The target was a PPOX class F420-dependent enzyme from Actinomycetes.

Target sequence: MTTLGEAVALAQADRGLAVVSTLRADNTIQASLINAGILAHPATAETVLGFVTYGRVKLANLRQRPAVTLTFRDGWRWATVEGRAELAGPGDSPDWLGGPDQLRLLLREVFTACGGAHDNWAEYDQTMVDQGRVAVLVTPTRVYSNG

Starting minibinder sequence: GAVQRFLALLEDVEALLPLPENRELIRQLIAAARDAIARGDGEAVDDVMQLFSFYYNDFRNDLSDPADQEEMRRRWQALSRAIKNR

Computed backbone of the complex, before any changes:
Amino acid sequence: MTTLGEAVALAQADRGLAVVSTLRADNTIQASLINAGILAHPATAETVLGFVTYGRVKLANLRQRPAVTLTFRDGWRWATVEGRAELAGPGDSPDWLGGPDQLRLLLREVFTACGGAHDNWAEYDQTMVDQGRVAVLVTPTRVYSNG
Amino acid sequence: GAVQRFLALLEDVEALLPLPENRELIRQLIAAARDAIARGDGEAVDDVMQLFSFYYNDFRNDLSDPADQEEMRRRWQALSRAIKNR
């Protein structure tokens, strides 16, 4: 049985670098590269994956079809997390998101969870606003690996 | 446009980075951006920009001259706005 922590640890040296796979409307797969990390869900405190993106295709897919897969690798070792995505961003306001201040802090938390480093949070926050960044939280449903 | 300005920013920053690890990382981003641009793949360009954004602070802090750091900040801020409006 592979744990979520074991899966993410494979990419720790690469700051959680993972392939994220989402479903298009025709059920084909769109894949791209993101940095993902582990955090506590803001509403439930349960352990989730998070990543920050403005990738319009993956966000459009996840808004309509929240099934998502992330694959972490270290050479020949790999682990996959299947789960359901929840979006928090300027146009994506889940019931638990209290407003722009909570979004701002959530984006920082996800970035840090991924191994991101910044020494000027005001500058980071402005970049996130300027880019229209969205936090994607993934609740795991299945975790498996070759180990 | 914004994509060409992004590539130009990467190339200018690469020329100024002292640490070999940072130079290698930004060279990989440049290669990926050039390939995405040549293919007309806007989503791939966005992925490269997102990766650059993740490592931005590491690159900025590696620049020796505060004037270069401020110029990088200014250019990236302008590009971040342009990216949103693409």

Every structure here was computed, and every statement about binding is a prediction from a modelled interface rather than a measurement.

For the mutant Asp47→Ala + Asn61→Gln + Lys84→Leu, predicted binding was far weaker than for the starting design. In the binder's third helix, Asp47 had formed a salt bridge with target Lys58, and Asn61 a hydrogen bond with target Asp119. In the fourth, Lys84 had rested against target Asp130 and Gln131. The mutant could not be placed reliably, and no single mutation could be blamed.

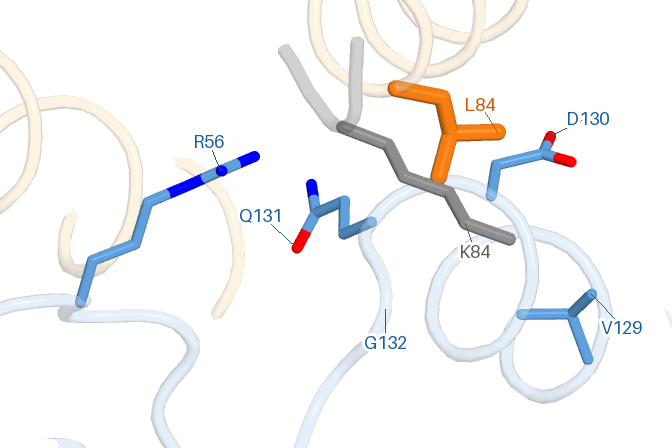
Lys84→Leu laid onto the earlier pose, with the old side chain gray, the new one orange, and target residues including Asp130 and Gln131 blue. Throughout, dashed lines are the polar contacts of just the one model drawn; the description keeps to bonds found in a majority of the models.

With Lys84→Glu alone, modelled binding stayed about where it was. Glutamate kept the contact with target Gln131, and its backbone hydrogen-bonded to target Arg56. Tolerance of a charge reversal suggested that lysine's charge mattered little. The starting sequence remained the working design.

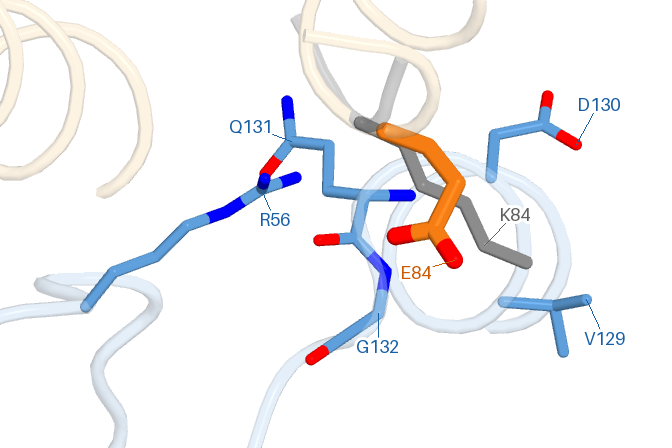
Lys84→Glu near target Arg56, Asp130 and Gln131.

When Tyr55→Glu was made in the third helix, predicted recognition deteriorated. Tyrosine had lain against target Arg15, and glutamate formed a salt bridge with it. Other salt bridges appeared too, but binder Gln50 lost its hydrogen bond to the backbone of target Tyr54. Pairing opposite charges was not enough, and the mutation was dropped.

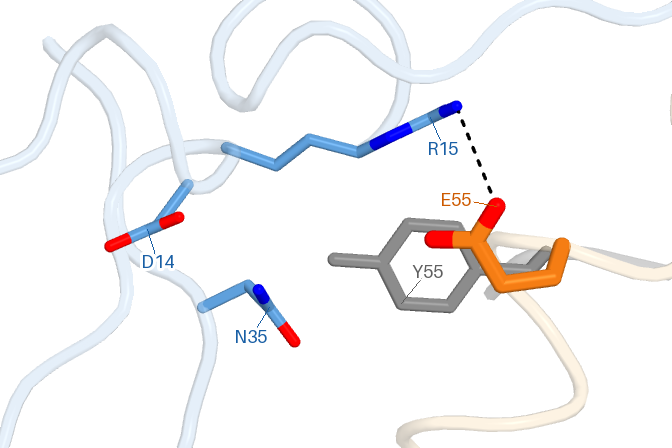
Tyr55→Glu near target Asp14, Arg15 and Asn35.

The Tyr55→Arg mutant was expected to bind more tightly, and it became the working design. Arginine placed a positive charge close to target Arg15, which would ordinarily be unfavorable. The contacts did not explain the gain.

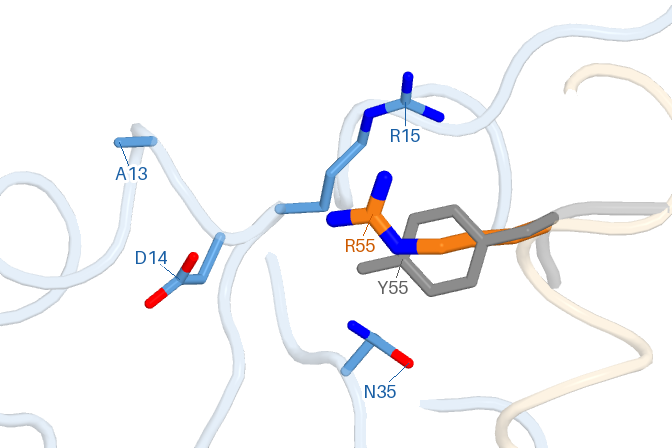
Tyr55→Arg near target Asp14, Arg15 and Asn35.

Swapping in Asn57→Ser left an about equally good predicted binder. Both side chains touched target His118 from the third helix, so a smaller polar residue seemed sufficient. The working design kept asparagine.

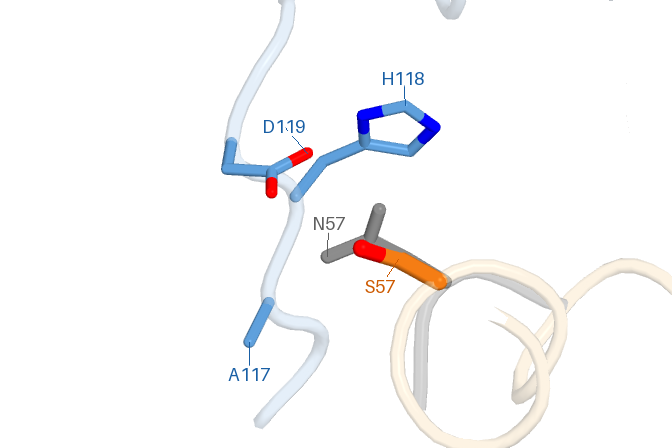
Asn57→Ser beside target Ala117, His118 and Asp119.

For Leu51→Tyr + Arg81→Val + Ile83→Ser, the prediction was much weaker binding. Leu51, in the third helix, had packed against Leu33 on a target strand, whereas the bulkier tyrosine met target Leu17 instead. In the fourth helix, valine preserved the contact with target Asp130, but serine scarcely reached target Tyr54, which isoleucine had covered. Binder Asp46 also lost its backbone hydrogen bond to that tyrosine. Disturbed hydrophobic packing was a plausible cause, though the mutations were not separated. All were discarded.

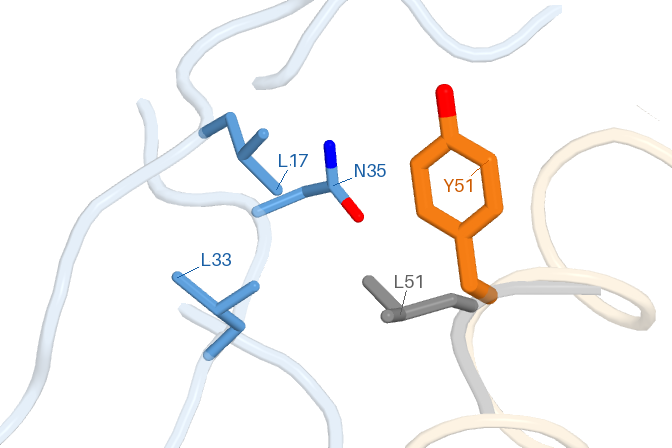
Leu51→Tyr near target Leu17, Leu33 and Asn35.

With Arg73→Asn, computed binding got worse. The long arginine had reached from the fourth helix to target Glu123, which asparagine only grazed. Length and positive charge probably both suited this acidic neighbor, and arginine stayed.

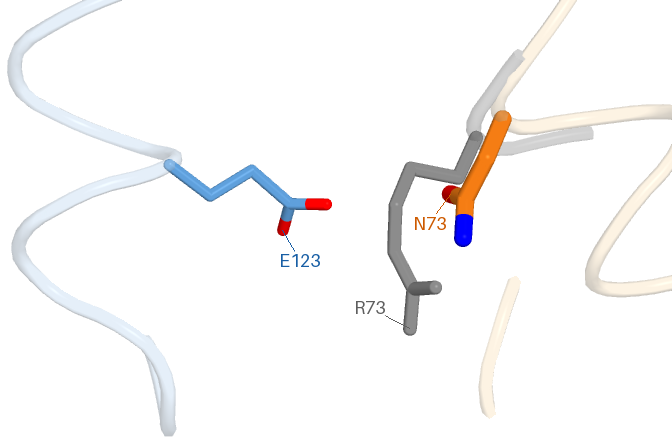
Arg73→Asn opposite target Glu123.

Once Arg60→Phe was made, modelled recognition declined. In the working design, Arg60 formed salt bridges from the third helix to target Asp119 and Glu123. Phenylalanine found no lasting contact, and new hydrogen bonds from binder Tyr56 to target His118 and Thr127 apparently failed to compensate. The acidic patch seemed to call for a cation, and Arg60 was retained.

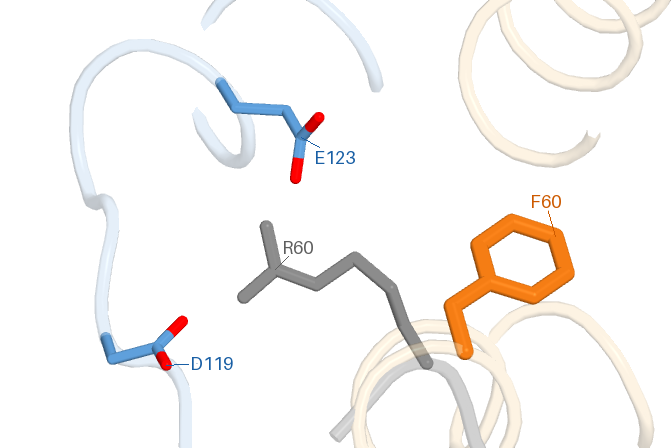
Arg60→Phe opposite target Asp119 and Glu123.

The Glu43→Arg + Gln50→Met + Ser53→His mutant was predicted to bind far less tightly and was set aside. Along the third helix, Glu43 had touched target Val57, Gln50 had hydrogen-bonded to target Thr53 and the Tyr54 backbone, and Ser53 to target Arg133. Methionine could not reproduce glutamine's polar bonds, and histidine needed more room than serine. With no dependable pose, however, these remained only possible causes.

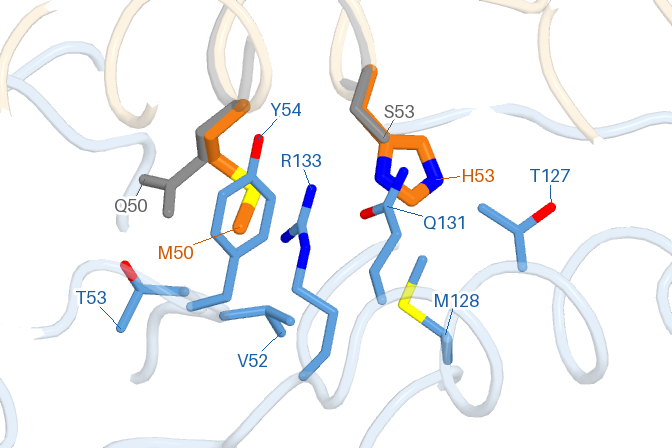
Gln50→Met and Ser53→His laid onto the earlier pose, near target Thr53, Tyr54, Gln131 and Arg133.

Introducing Leu51→Arg gave a much weaker predicted binder. Arginine still touched target Leu33, and some new contacts formed nearby, but binder Asp46 and Gln50 both lost hydrogen bonds to target Tyr54. Together with the earlier tyrosine substitution, this suggested that the site preferred a compact, nonpolar side chain. Leucine stayed.

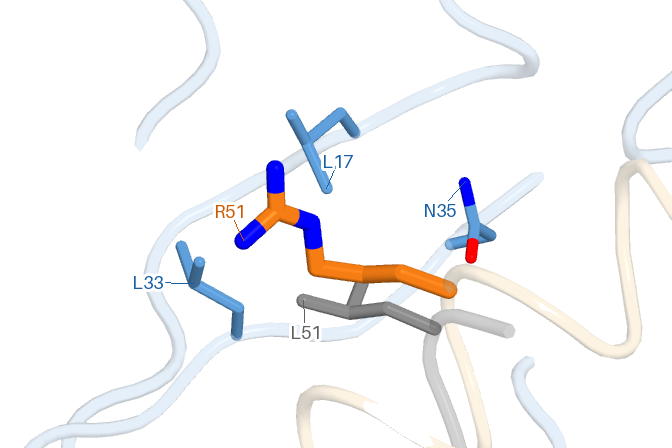
Leu51→Arg near target Leu17, Leu33 and Asn35.

For Phe54→Tyr + Arg60→Thr + Ile83→Tyr, computed binding fell sharply. Binder Phe54 had nestled among target Arg15, Asn35, Phe111, Cys114, Gly115 and Gly116. Its tyrosine replacement no longer packed against the glycines or Arg15, although its backbone hydrogen-bonded to the latter. Threonine gave up the salt bridges of Arg60, while Tyr83 still touched target Tyr54. Losing Arg60 had been costly before, but each mutation's share here was unknown. None was kept.

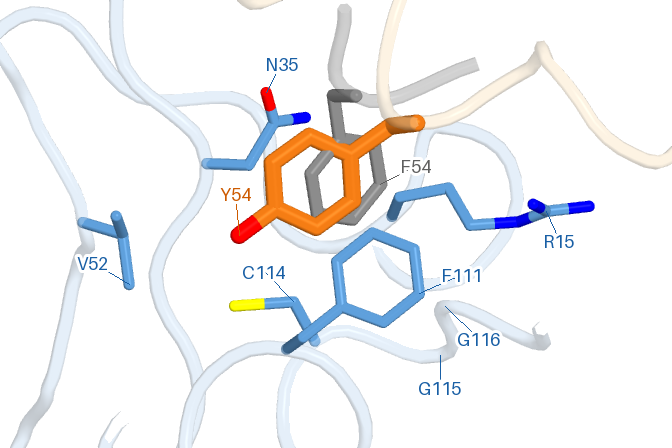
Phe54→Tyr among target Arg15, Asn35, Phe111, Cys114, Gly115 and Gly116.

With Gln50→Glu, predicted binding improved, and the mutation joined Arg55 in the working design. Glutamate preserved the hydrogen bonds to target Thr53 and the Tyr54 backbone, added one from its own backbone to Tyr54, and packed against target Arg133. Keeping glutamine's shape while bringing a negative charge near an arginine probably accounted for the gain.

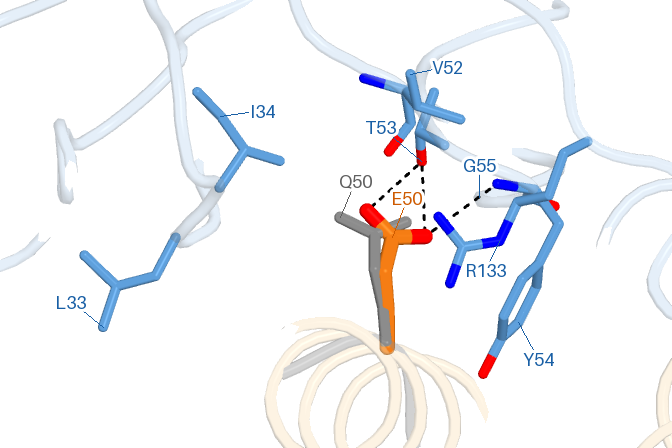
Gln50→Glu near target Thr53, Tyr54 and Arg133.

When Ser80→Gln was made in the fourth helix, modelled recognition suffered. Serine had packed against and hydrogen-bonded to target Gln131, whereas glutamine merely brushed it and Thr127. Binder Ser53 also lost a hydrogen bond to Gln131, and Glu50 its contact with target Arg133. The longer side chain probably fitted poorly at this close approach, so serine remained.

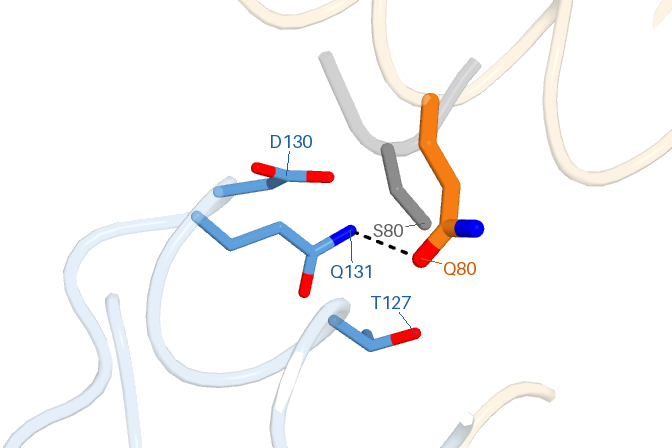
Ser80→Gln near target Thr127, Asp130 and Gln131.

The Trp76→His + Gln77→His + Lys84→Ala mutant was expected to bind more tightly, and it became the working design. Trp76 and Gln77 had made only glancing contact from the fourth helix. Now His76 packed against target Thr127, and His77 hydrogen-bonded to target Asp130. Ala84 left Asp130 for target Tyr54 and Gln131, with a backbone hydrogen bond to target Arg56. Some contacts from the third helix were lost, but a closer fit of the fourth seemed to outweigh them. This mutant alone could not apportion the credit.

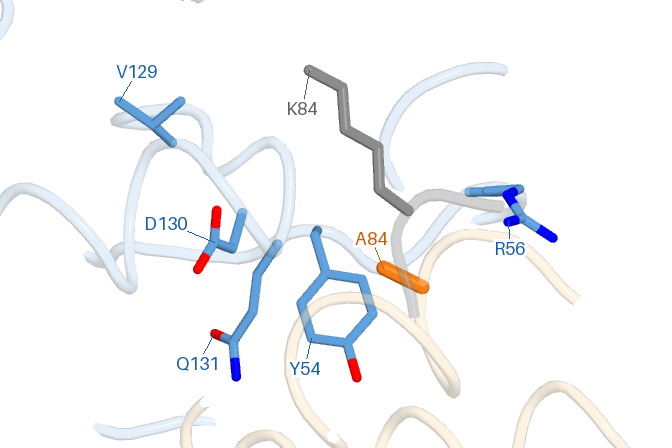
Lys84→Ala near target Tyr54, Arg56, Asp130 and Gln131.

Swapping Asn57→Ser into this new background left predicted binding essentially unchanged. Serine kept the contact with target His118 and added a hydrogen bond to target Asp119, without evident benefit. Asparagine was again retained.

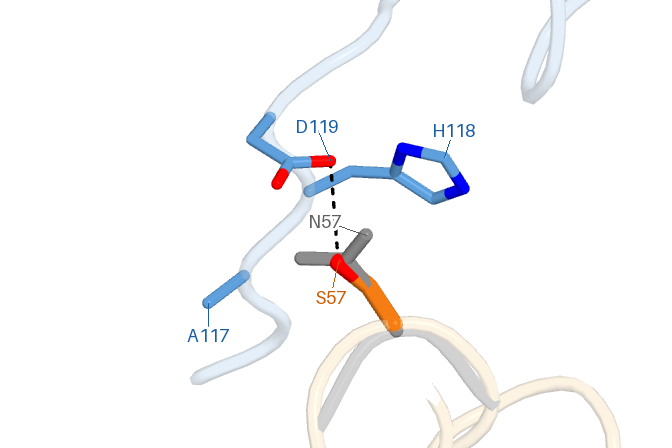
Asn57→Ser near target Ala117, His118 and Asp119.

For the reversion His76→Trp, the prediction was weaker binding. Tryptophan hardly met target Thr127, against which histidine had packed. Binder His77 switched its hydrogen bond from target Asp130 to Glu123, while binder Ser80 and Ala84 lost packing against target Gln131 and Tyr54, respectively. This isolated a contribution from His76, whose smaller ring probably let the neighboring residues settle against the target. Histidine stayed.

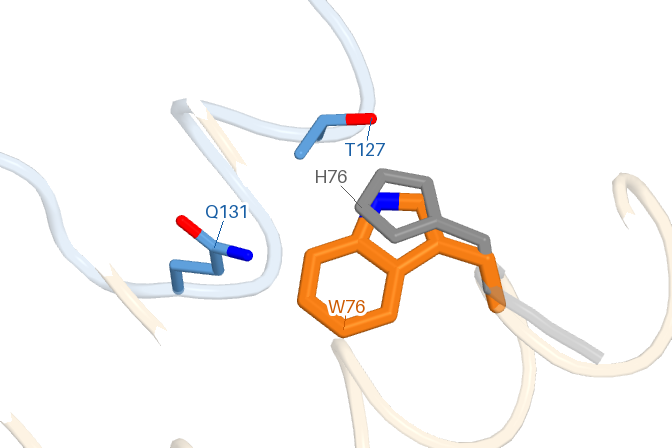
His76→Trp near target Thr127 and Gln131.

With Asn61→Tyr, computed binding got worse. Tyrosine kept the hydrogen bond to target Asp119 and also packed against it, but binder Tyr56 lost its packing against target Glu123. The larger ring may have shifted this end of the third helix, though the contacts gave no firm explanation. The mutation was dropped.

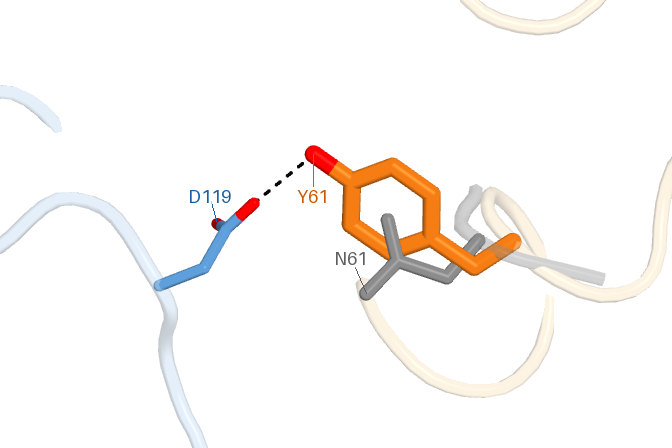
Asn61→Tyr beside target Asp119.

The best design overall carried Gln50→Glu + Tyr55→Arg + Trp76→His + Gln77→His + Lys84→Ala. It had a confidently modelled interface and was predicted to bind far better than the starting design.

Final sequence: GAVQRFLALLEDVEALLPLPENRELIRQLIAAARDAIARGDGEAVDDVMELFSFRYNDFRNDLSDPADQEEMRRRHHALSRAIANR

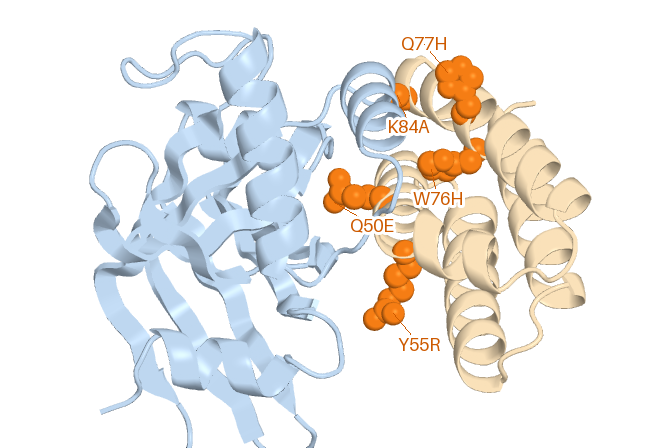
The final complex, with the target pale blue, the binder pale orange, and side chains that differ from the start as orange spheres.

The predictions favored a third helix with a nonpolar center and polar flanks. Binder Leu51 suited target Leu33, and Phe54 occupied the site around target Phe111 and Cys114, although it was never varied alone. Glutamate was preferred at binder position 50, facing target Thr53, Tyr54 and Arg133, and arginines at 60 and 73 suited the acidic patch of target Asp119 and Glu123. Binder Asp47 and Asp58 paired with target Lys58 and Arg15, though their individual worth was untested. Position 55 favored arginine for unclear reasons, and 57 accepted asparagine or serine.

On the fourth helix, the predictions favored modest side chains facing target Thr127, Asp130 and Gln131: histidine at 76, serine at 80 and, with less direct evidence, histidine at 77 and alanine at 84. They argued against a long charged residue at 51, glutamate at 55, added bulk at 61, 76 or 80, and removal of the arginines at 60 or 73. A new salt bridge or hydrogen bond did not by itself improve predicted binding, and the mutants that fared worse often lost contacts well beyond the mutated position.